# Mutations in a Nanobody against an HTH arsR-Type Domain-Containing Protein

The target is an HTH arsR-type domain-containing protein from an unclassified member of the Chloroflexota. All structures described here are computed models, and whether each mutation strengthens, weakens or preserves binding is likewise a computed judgement, not a measurement.

Target sequence: MSDLPLEQAEQIAQIFAALGDPTRARIVYLLTQDEHSVNVLAEIAGVSASAVSHHLARLRDVRLVKARRRGNQVFYSVDDEHVSTLYRQVLHHLAHLKESLPEISPDETSQIEPEKVNDPR

Starting design, a nanobody numbered sequentially along its chain: EVQLVESGGGLVQAGESLRLSCAASGSLIGVLFMGWYRQPPGKQREGVAAIDGFGGKYYAESVKGRFAISKANAKNTVYLQMNSLRPEDTAVYYCKVDNVFGDYWGQGTQVTVSS

Structure prediction before any mutation:
């Protein structure tokens, strides 16, 4: 058996502590879906732009999000695809916990007759 | 703030197919899950299929291989293709959206499969 070294345990704990706030968890989820400015995140999350900036600073410190400057605006996104992968696994777990979907597994795509499987975009 | 309208239900014979549609209006930002539940006569409502915000698809064991969920992002519409229908698939089918703001339900559409 192998131990998790204390320094790595602390780094892992810092990442989860940053996500241990409902507002920050929602902000990161939104950023897995699309890039957003501070003002847009504030509008969506229903909090002040100052509060959003504070949350984003915490998230950036642990490299969950990154900033990109475009002209006079700063846009945020997840730092890399591993953050999206983390949320995908959390959503998979949440699907198991929802009382309405306890029997549904995150299974492979079902074989469906090719006609009418997708709607035109 | 999200409104859901189901369509595509009806009466069919066993072995036939139906395609349910759920058109969503209002704010669809932050969707965690969109999917379908059903309530068979005299039974509790049960999950059928869902698609998550990353495109992951989930199916009840009883419908795996027969039903397919899909999403047309440009139309804010989720579909349930139901093939090889059986009398036990008879139920009111409900669309549900879970987003970062809450849970939203449609009014339901009746699907009846006769033998």
């Amino acid at each position: 058996m192998s131990d998790l070294p204390l320094e790595q345990a602390e780094q892992i704990a810092q990442i989860f502590a940053a996500l241990g706030d409902p507002t920050r968890a929602r902000i990161v989820y939104l950023l897995t879906q699309d890039e957003h400015s501070v003002n847009v995140l504030a509008e969506i999350a229903g909090v002040s732009a100052s509060a959003v900036s504070h949350h984003l600073a915490r998230l950036r410190d642990v490299r969950l999000v990154k900033a990109r400057r475009r002209g006079n605006q700063v846009f945020y996104s997840v730092d890399d695809e591993h953050v999206s992968t983390l949320y995908r696994q959390v959503l998979h777990h949440l699907a198991h916990l929802k009382e309405s979907l306890p029997e549904i597994s995150p299974d492979e795509t079902s074989q469906i007759e090719p006609e009418k499987v997708n709607d035109p975009r | 703030e999200v409104q859901l309208v189901e369509s595509g239900g009806g009466l069919v014979q066993a072995g036939e197919s139906l395609r349910l549609s759920c058109a969503a209006s209002g704010s669809l930002i932050g969707v965690l899950f969109m999917g379908w539940y059903r309530q068979p006569p005299g039974k509790q409502r049960e999950g059928v299929a869902a698609i998550d915000g990353f495109g992951g698809k989930y199916y009840a064991e009883s419908v795996k291989g027969r039903f397919a969920i899909s999403k047309a992002n440009a139309k804010n519409t989720v579909y349930l293709q139901m093939n090889s229908l059986r009398p036990e698939d008879t139920a009111v089918y409900y669309c549900k959206v879970d987003n970062v703001f809450g849970d939203y339900w449609g009014q339901g559409t009746q699907v009846t499969v006769s033998s």

Design 1. This design carries two mutations in the first binding loop (CDR1), leucine 32 to arginine and phenylalanine 33 to glycine. The binder bearing them is predicted to engage the target far less tightly than the starting design does, so the starting design remains the working design. In it, the binder's Leu32 packs against Tyr29 and Leu91 on the target's helices, while Phe33 covers Leu91, Ala95 and Lys98. The altered loop can no longer be placed with confidence. A likely reason is the loss of non-polar surface, since arginine brings charge and glycine has no side chain; the two effects cannot be separated here.

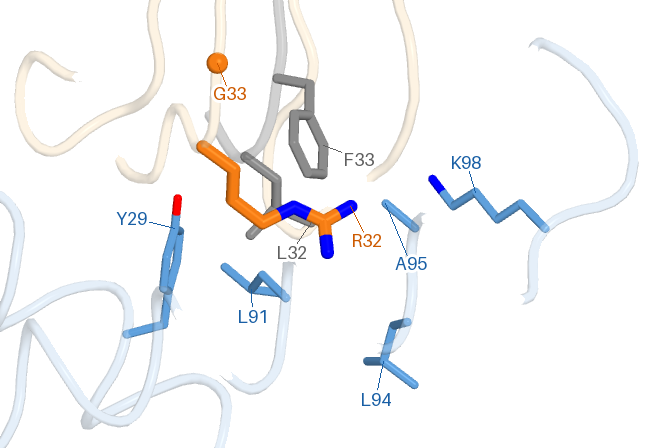
Close-up of leucine 32 to arginine and phenylalanine 33 to glycine, with the old side chains in gray, the new ones in orange and the target's Tyr29, Leu91, Leu94, Ala95 and Lys98 in blue. In every panel, a dashed line is a polar contact in that particular model; the text goes by what most predictions agree on, which may be fewer bonds.

Design 2. Here the mutation is phenylalanine 54 to methionine, in the second binding loop (CDR2). Predicted verdict: a severely impaired binder, and the working design is unchanged. Phe54 has the broadest set of contacts in the interface, resting on the target's Tyr29, Thr32, Ser84, Tyr87, Arg88 and Leu91. With methionine, the model gives no reliable placement, so the new contacts are unknown. Methionine is non-polar too, which suggests that the flat aromatic ring, and not greasiness alone, matters at this site.

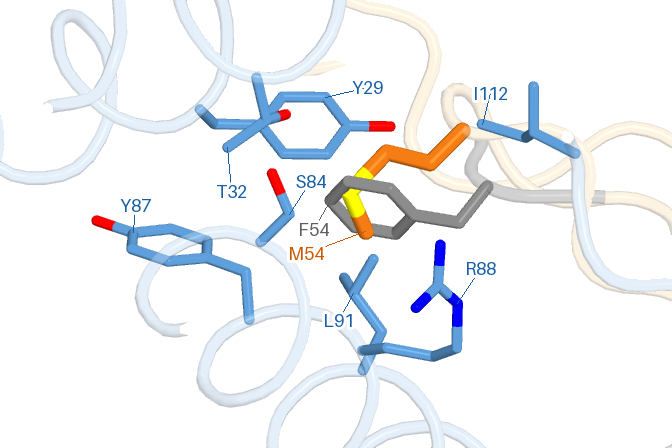
Close-up of phenylalanine 54 to methionine, with the target's Tyr29, Thr32, Ser84, Tyr87, Arg88, Leu91 and Ile112.

Design 3. The mutation is glycine 53 to aspartate, next to Phe54 in CDR2. For this variant the predicted binding affinity declines sharply, and the working design stays in place. Gly53 lies against the target's helices, where its backbone hydrogen-bonds to Gln33. The model cannot settle on a position for the aspartate variant. The added bulk and charge probably fit poorly where glycine offers only backbone.

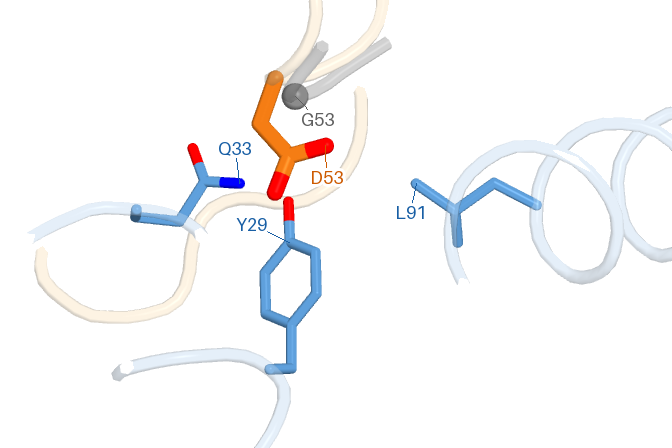
Close-up of glycine 53 to aspartate, the variant laid onto the earlier design's pose, with the target's Tyr29, Gln33 and Leu91.

Design 4. The mutation is isoleucine 29 to proline, in CDR1. For this change the model expects binding to rise, by a plain margin, and the proline variant becomes the working design. Isoleucine 29 packs against the target's Ile44, a helix residue, and proline does the same. The listed contact therefore does not account for the gain. One possible reason is proline's rigidity, which could help hold the loop in its binding shape while keeping a non-polar surface towards Ile44.

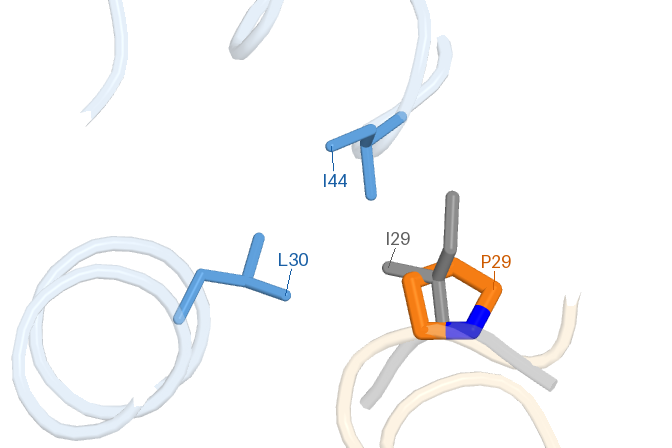
Close-up of isoleucine 29 to proline, with the target's Leu30 and Ile44.

Design 5. Valine 31 to glutamate is the next CDR1 mutation, made on the design carrying Pro29. The binder bearing it is predicted to engage the target far less tightly than the working design does, and it is set aside. Val31 contacts the target through its backbone, which hydrogen-bonds to Tyr29. Glutamate has a backbone too, so the bond is not ruled out by composition, yet the variant has no dependable modelled position. A negative charge in place of a small non-polar side chain may be what this crowded, largely non-polar region disfavors.

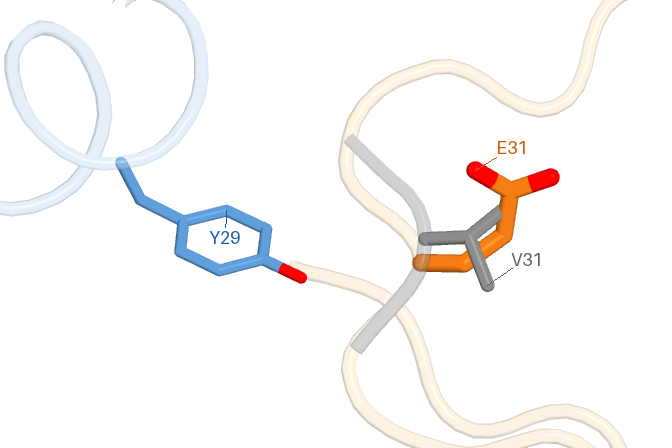
Close-up of valine 31 to glutamate, with the target's Tyr29.

Design 6. Two mutations are combined, phenylalanine 33 to tyrosine in CDR1 and glycine 53 to aspartate in CDR2. Predicted verdict: a severely impaired binder, with the working design retained. Phe33 now packs on the target's Leu91, Ala95 and Leu101, while Gly53 only grazes Tyr29, Gln33 and Leu91. Neither new residue can be located with confidence. Aspartate 53 alone already brought a large predicted loss in the starting design, so it may suffice to explain this one; what tyrosine 33 contributes remains unknown.

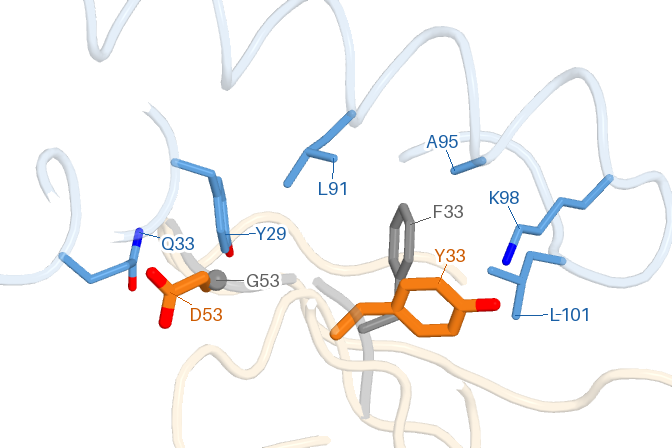
Close-up of phenylalanine 33 to tyrosine and glycine 53 to aspartate, the variant laid onto the earlier design's pose, with the target's Tyr29, Gln33, Leu91, Ala95, Lys98 and Leu101.

Design 7. The mutation is aspartate 98 to glutamate, in the third binding loop (CDR3). For this variant the predicted binding affinity holds steady, and the working design is kept as it was. The binder's Asp98 forms a salt bridge with the target's Lys98, a loop residue that happens to share its number. Glutamate forms the same salt bridge, although the modelled pose shifts. Both side chains carry a negative charge, which plausibly explains why the exchange is neutral.

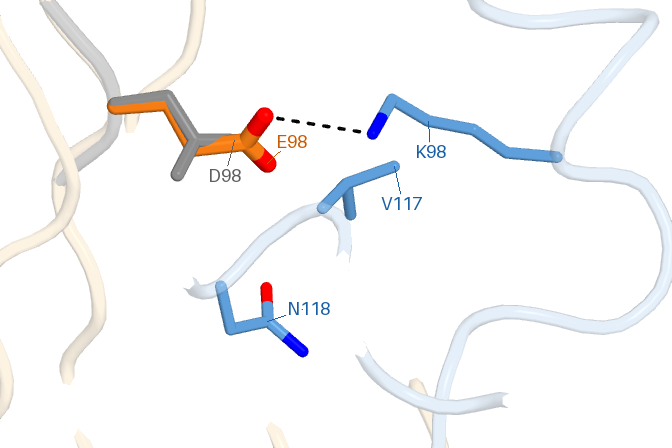
Close-up of aspartate 98 to glutamate, the old binder laid onto the new pose, with the target's Lys98, Val117 and Asn118.

Design 8. Phenylalanine 33 to tryptophan is the mutation, again in CDR1. For this change the model expects binding to fall, by a plain margin, and the working design does not change. Phenylalanine reaches the target's Leu91, Ala95 and Leu101. Tryptophan keeps only the contact with Leu91, and the pose shifts. The larger ring system is still aromatic, so size is the likelier difficulty.

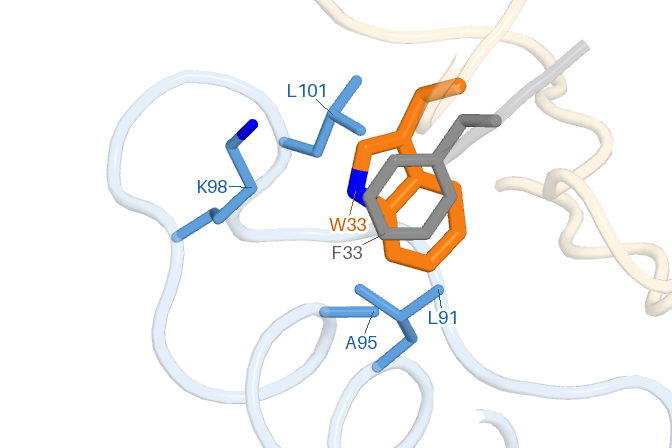
Close-up of phenylalanine 33 to tryptophan, with the target's Leu91, Ala95, Lys98 and Leu101.

Design 9. This design pairs glycine 30 to serine in CDR1 with tyrosine 59 to glutamate in CDR2. The binder bearing both is predicted to engage the target far less tightly than the working design does, and neither mutation is kept. Several contacts are in fact gained: Ser30 packs on the target's Tyr29 and Leu30, and Glu59 packs on Ile104 and pairs backbone to backbone with Pro102. In the shifted pose, however, the binder's Val100 loses Arg26 and Phe101 loses Ala45. Those CDR3 losses may outweigh the gains, but the pair does not show which mutation is responsible.

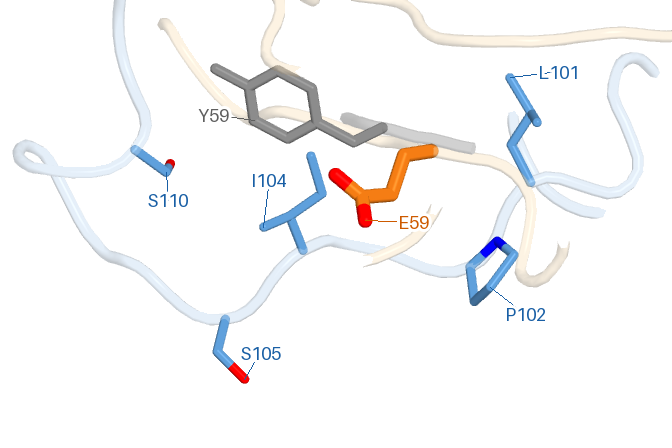
Close-up of tyrosine 59 to glutamate, with the target's Leu101, Pro102, Ile104, Ser105 and Ser110.

Design 10. The mutation is glycine 53 to threonine. Predicted verdict: a severely impaired binder, so the working design still has glycine here. Gly53 sits lightly against the target's Tyr29, Gln33 and Leu91. For threonine, the model offers no trustworthy placement. Threonine is uncharged, so charge cannot be the whole difficulty at this position; the added side chain itself appears to be unwelcome.

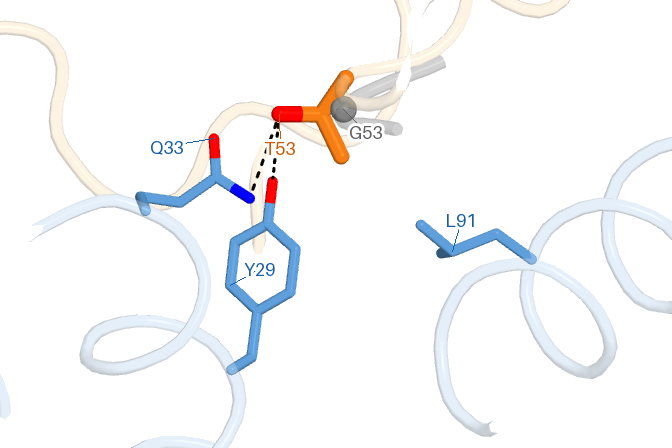
Close-up of glycine 53 to threonine, with the target's Tyr29, Gln33 and Leu91.

Design 11. Alanine 50 to isoleucine is a mutation at the start of CDR2. For this variant the predicted binding affinity holds steady, and alanine stays in the working design. Alanine packs on Leu101 in the target's loop, and isoleucine packs on the same residue in a shifted pose. The larger non-polar side chain is evidently tolerated in the model, but it adds no new partner in this setting.

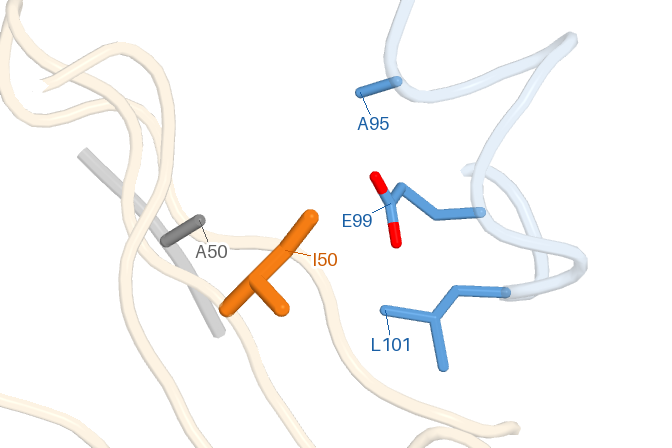
Close-up of alanine 50 to isoleucine, with the target's Ala95, Glu99 and Leu101.

Design 12. Two mutations are made together, leucine 32 to asparagine in CDR1 and tyrosine 58 to leucine in CDR2. For this pair the model expects binding to fall by a large margin, and the working design is retained. Leu32 packs on the target's Tyr29 and Leu91, and Tyr58 on Ala95 and Ile104. The positions of both replacements are uncertain. Asparagine puts a polar group among non-polar neighbors and leucine removes an aromatic ring; either could be harmful, and this design does not separate them.

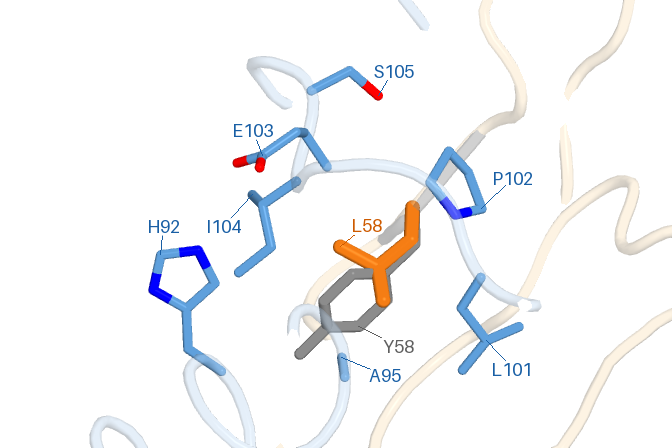
Close-up of tyrosine 58 to leucine, the variant laid onto the earlier design's pose, with the target's His92, Ala95, Leu101, Pro102, Glu103, Ile104 and Ser105.

Design 13. Phenylalanine 54 to isoleucine returns to the CDR2 position tested earlier with methionine. The binder bearing it is predicted to engage the target far less tightly than the working design does, so Phe54 stays. The phenylalanine touches the target's Tyr29, Thr32, Ser84, Tyr87, Arg88 and Leu91, and the model cannot confidently place isoleucine among them. Like methionine, isoleucine is non-polar but not aromatic, which supports the inference that the ring is needed.

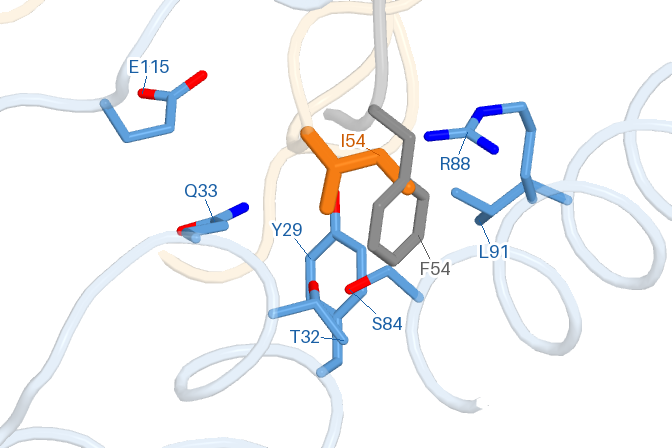
Close-up of phenylalanine 54 to isoleucine, with the target's Tyr29, Thr32, Gln33, Ser84, Arg88, Leu91 and Glu115.

Design 14. Two CDR3 mutations are combined, aspartate 98 to glutamate and glycine 102 to serine. Predicted verdict: an improved binder, by a plain margin, and both mutations enter the working design. Glu98 keeps the salt bridge with the target's Lys98. Position 102 has no lasting contact with the target before or after the change, and the binder's Leu32 even loses its packing on Leu91. The contacts thus leave the gain unexplained. Glutamate 98 alone was predicted neutral, so the benefit appears only with serine 102 present, but serine has not been tested by itself.

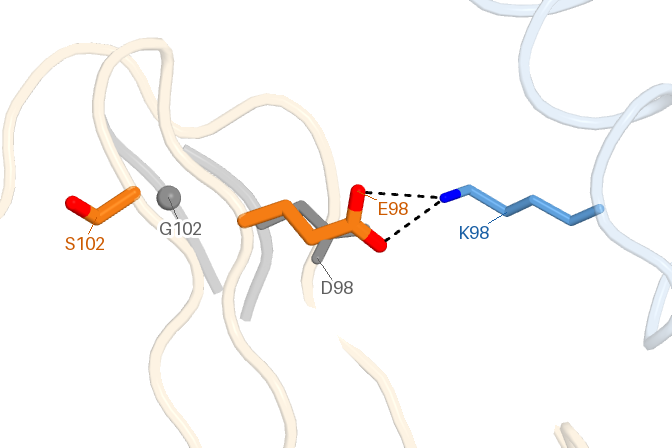
Close-up of aspartate 98 to glutamate and glycine 102 to serine, with the target's Lys98.

Design 15. Alanine 50 to isoleucine is made again, now on the design carrying Pro29, Glu98 and Ser102. For this variant the predicted binding affinity improves, by a plain margin, and isoleucine 50 joins the working design. In this background alanine has no lasting contact with the target, whereas isoleucine packs on both Lys98 and Leu101. The larger non-polar side chain probably fills space that alanine leaves open. The earlier neutral result shows that the benefit depends on the surrounding design.

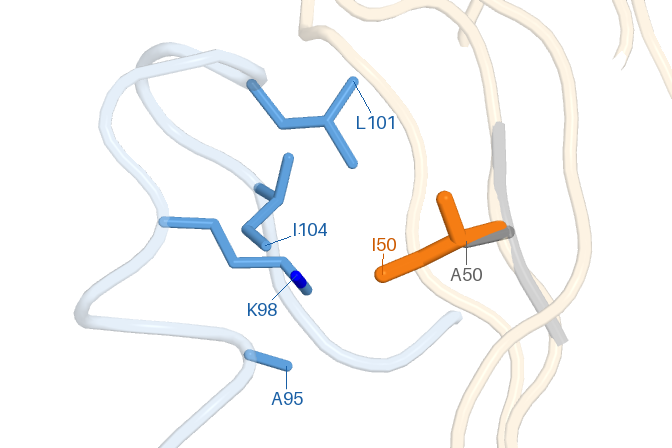
Close-up of alanine 50 to isoleucine, the old binder laid onto the new pose, with the target's Ala95, Lys98, Leu101 and Ile104.

Design 16. The mutation is glycine 53 to isoleucine. For this change the model expects binding to fall by a large margin, and the working design keeps its glycine. Gly53 rests lightly on the target's Tyr29, Gln33 and Leu91, and the isoleucine variant has no well-defined modelled position. A non-polar side chain thus fares no better here than a charged or polar one, which points to size as the shared problem.

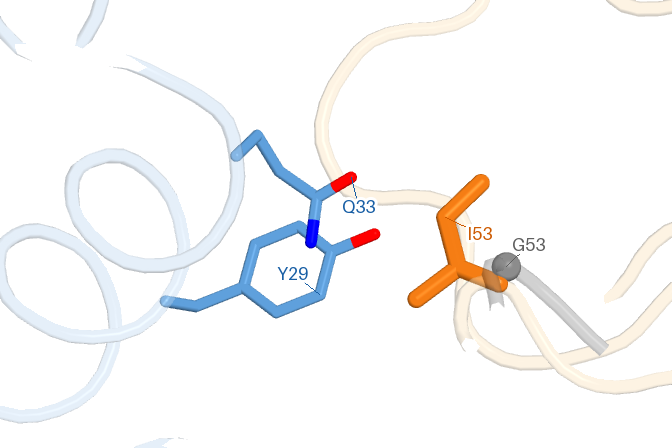
Close-up of glycine 53 to isoleucine, with the target's Tyr29 and Gln33.

Design 17. Glycine 53 to aspartate is tried once more, in the improved background. The binder bearing it is predicted to engage the target far less tightly than the working design does, and it is not carried forward. This time the model shows new contacts: Asp53 hydrogen-bonds to the target's Gln33, as do the backbones of the binder's Gly30 and Val31. Yet the pose shifts, Asp52 loses Leu91 and Phe54 loses Thr32. Accommodating the larger residue may disturb the packing around it, at a cost the added hydrogen bonds do not repay.

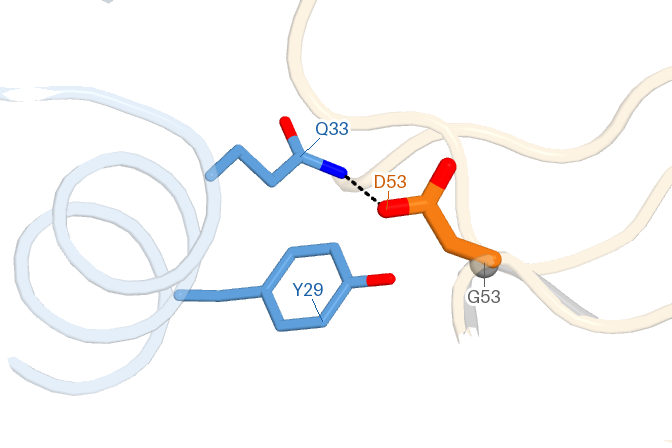
Close-up of glycine 53 to aspartate, the old binder laid onto the new pose, with the target's Tyr29 and Gln33.

Design 18. The mutation is leucine 32 to lysine, in CDR1. Predicted verdict: an impaired binder, by a plain margin, and the working design keeps leucine. Lysine still packs on the target's Tyr29 and Leu91, as leucine does, but the pose shifts and the binder's Asp52 loses its contact with Leu91. The likely cost is a positive charge held against a mostly non-polar patch.

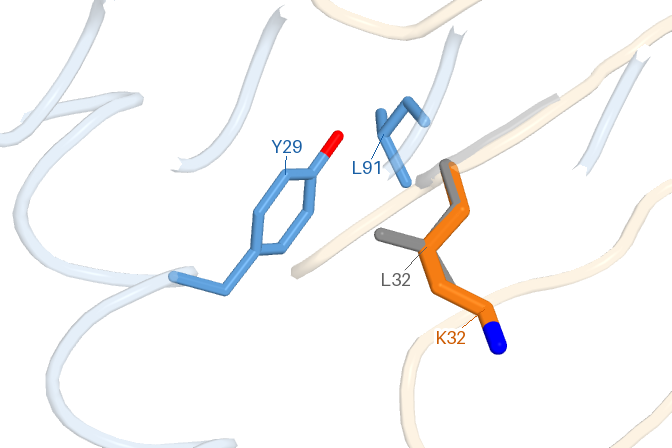
Close-up of leucine 32 to lysine, the old binder laid onto the new pose, with the target's Tyr29 and Leu91.

The best design overall is therefore the one reached with isoleucine 50. It differs from the starting design by proline 29, isoleucine 50, glutamate 98 and serine 102, and its predicted binding is better by a large margin.

Final design: EVQLVESGGGLVQAGESLRLSCAASGSLPGVLFMGWYRQPPGKQREGVAIIDGFGGKYYAESVKGRFAISKANAKNTVYLQMNSLRPEDTAVYYCKVENVFSDYWGQGTQVTVSS

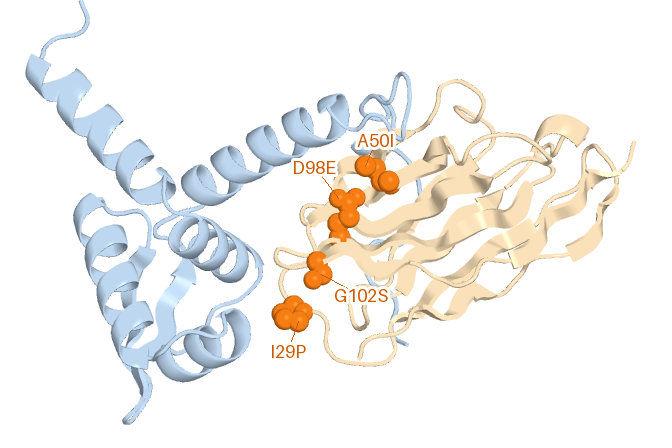
The whole final complex, with the target in pale blue, the binder in pale orange and the side chains that differ from the starting design shown as orange spheres.

The predictions favor a binder that lays non-polar and aromatic side chains over the target's helices and places a negative charge beside its Lys98. The clearest requirement is at position 54, where phenylalanine spans Tyr29, Thr32, Ser84, Tyr87, Arg88 and Leu91, and neither methionine nor isoleucine substitutes for it. Beside it, position 53 should remain glycine: aspartate, threonine and isoleucine all bring large predicted losses, even when aspartate gains a hydrogen bond.

In CDR1, position 32 favors non-polar leucine against Tyr29 and Leu91. Lysine alone weakens predicted binding, while arginine and asparagine were tested only alongside other mutations. Position 33 favors phenylalanine over the larger tryptophan; tyrosine there has not been judged on its own. Glutamate is best avoided at position 31, and proline suits position 29, facing Ile44.

In CDR3, position 98 needs an acidic side chain for the target's Lys98, and aspartate and glutamate serve about equally when exchanged alone. The binder's own Lys96 lies close to that same lysine, a pairing of like charges that may be worth relieving, though no design tests it. Isoleucine at position 50 can add packing on Lys98 and Leu101, with a benefit that depends on background. Tyrosines 58 and 59 are prudent to keep, although their replacements were tried only in pairs.

Two cautions apply throughout. New contacts do not guarantee better predicted binding if the pose shifts and established packing is lost, and some predicted gains, such as that of glutamate 98 with serine 102, have no explanation in the contacts.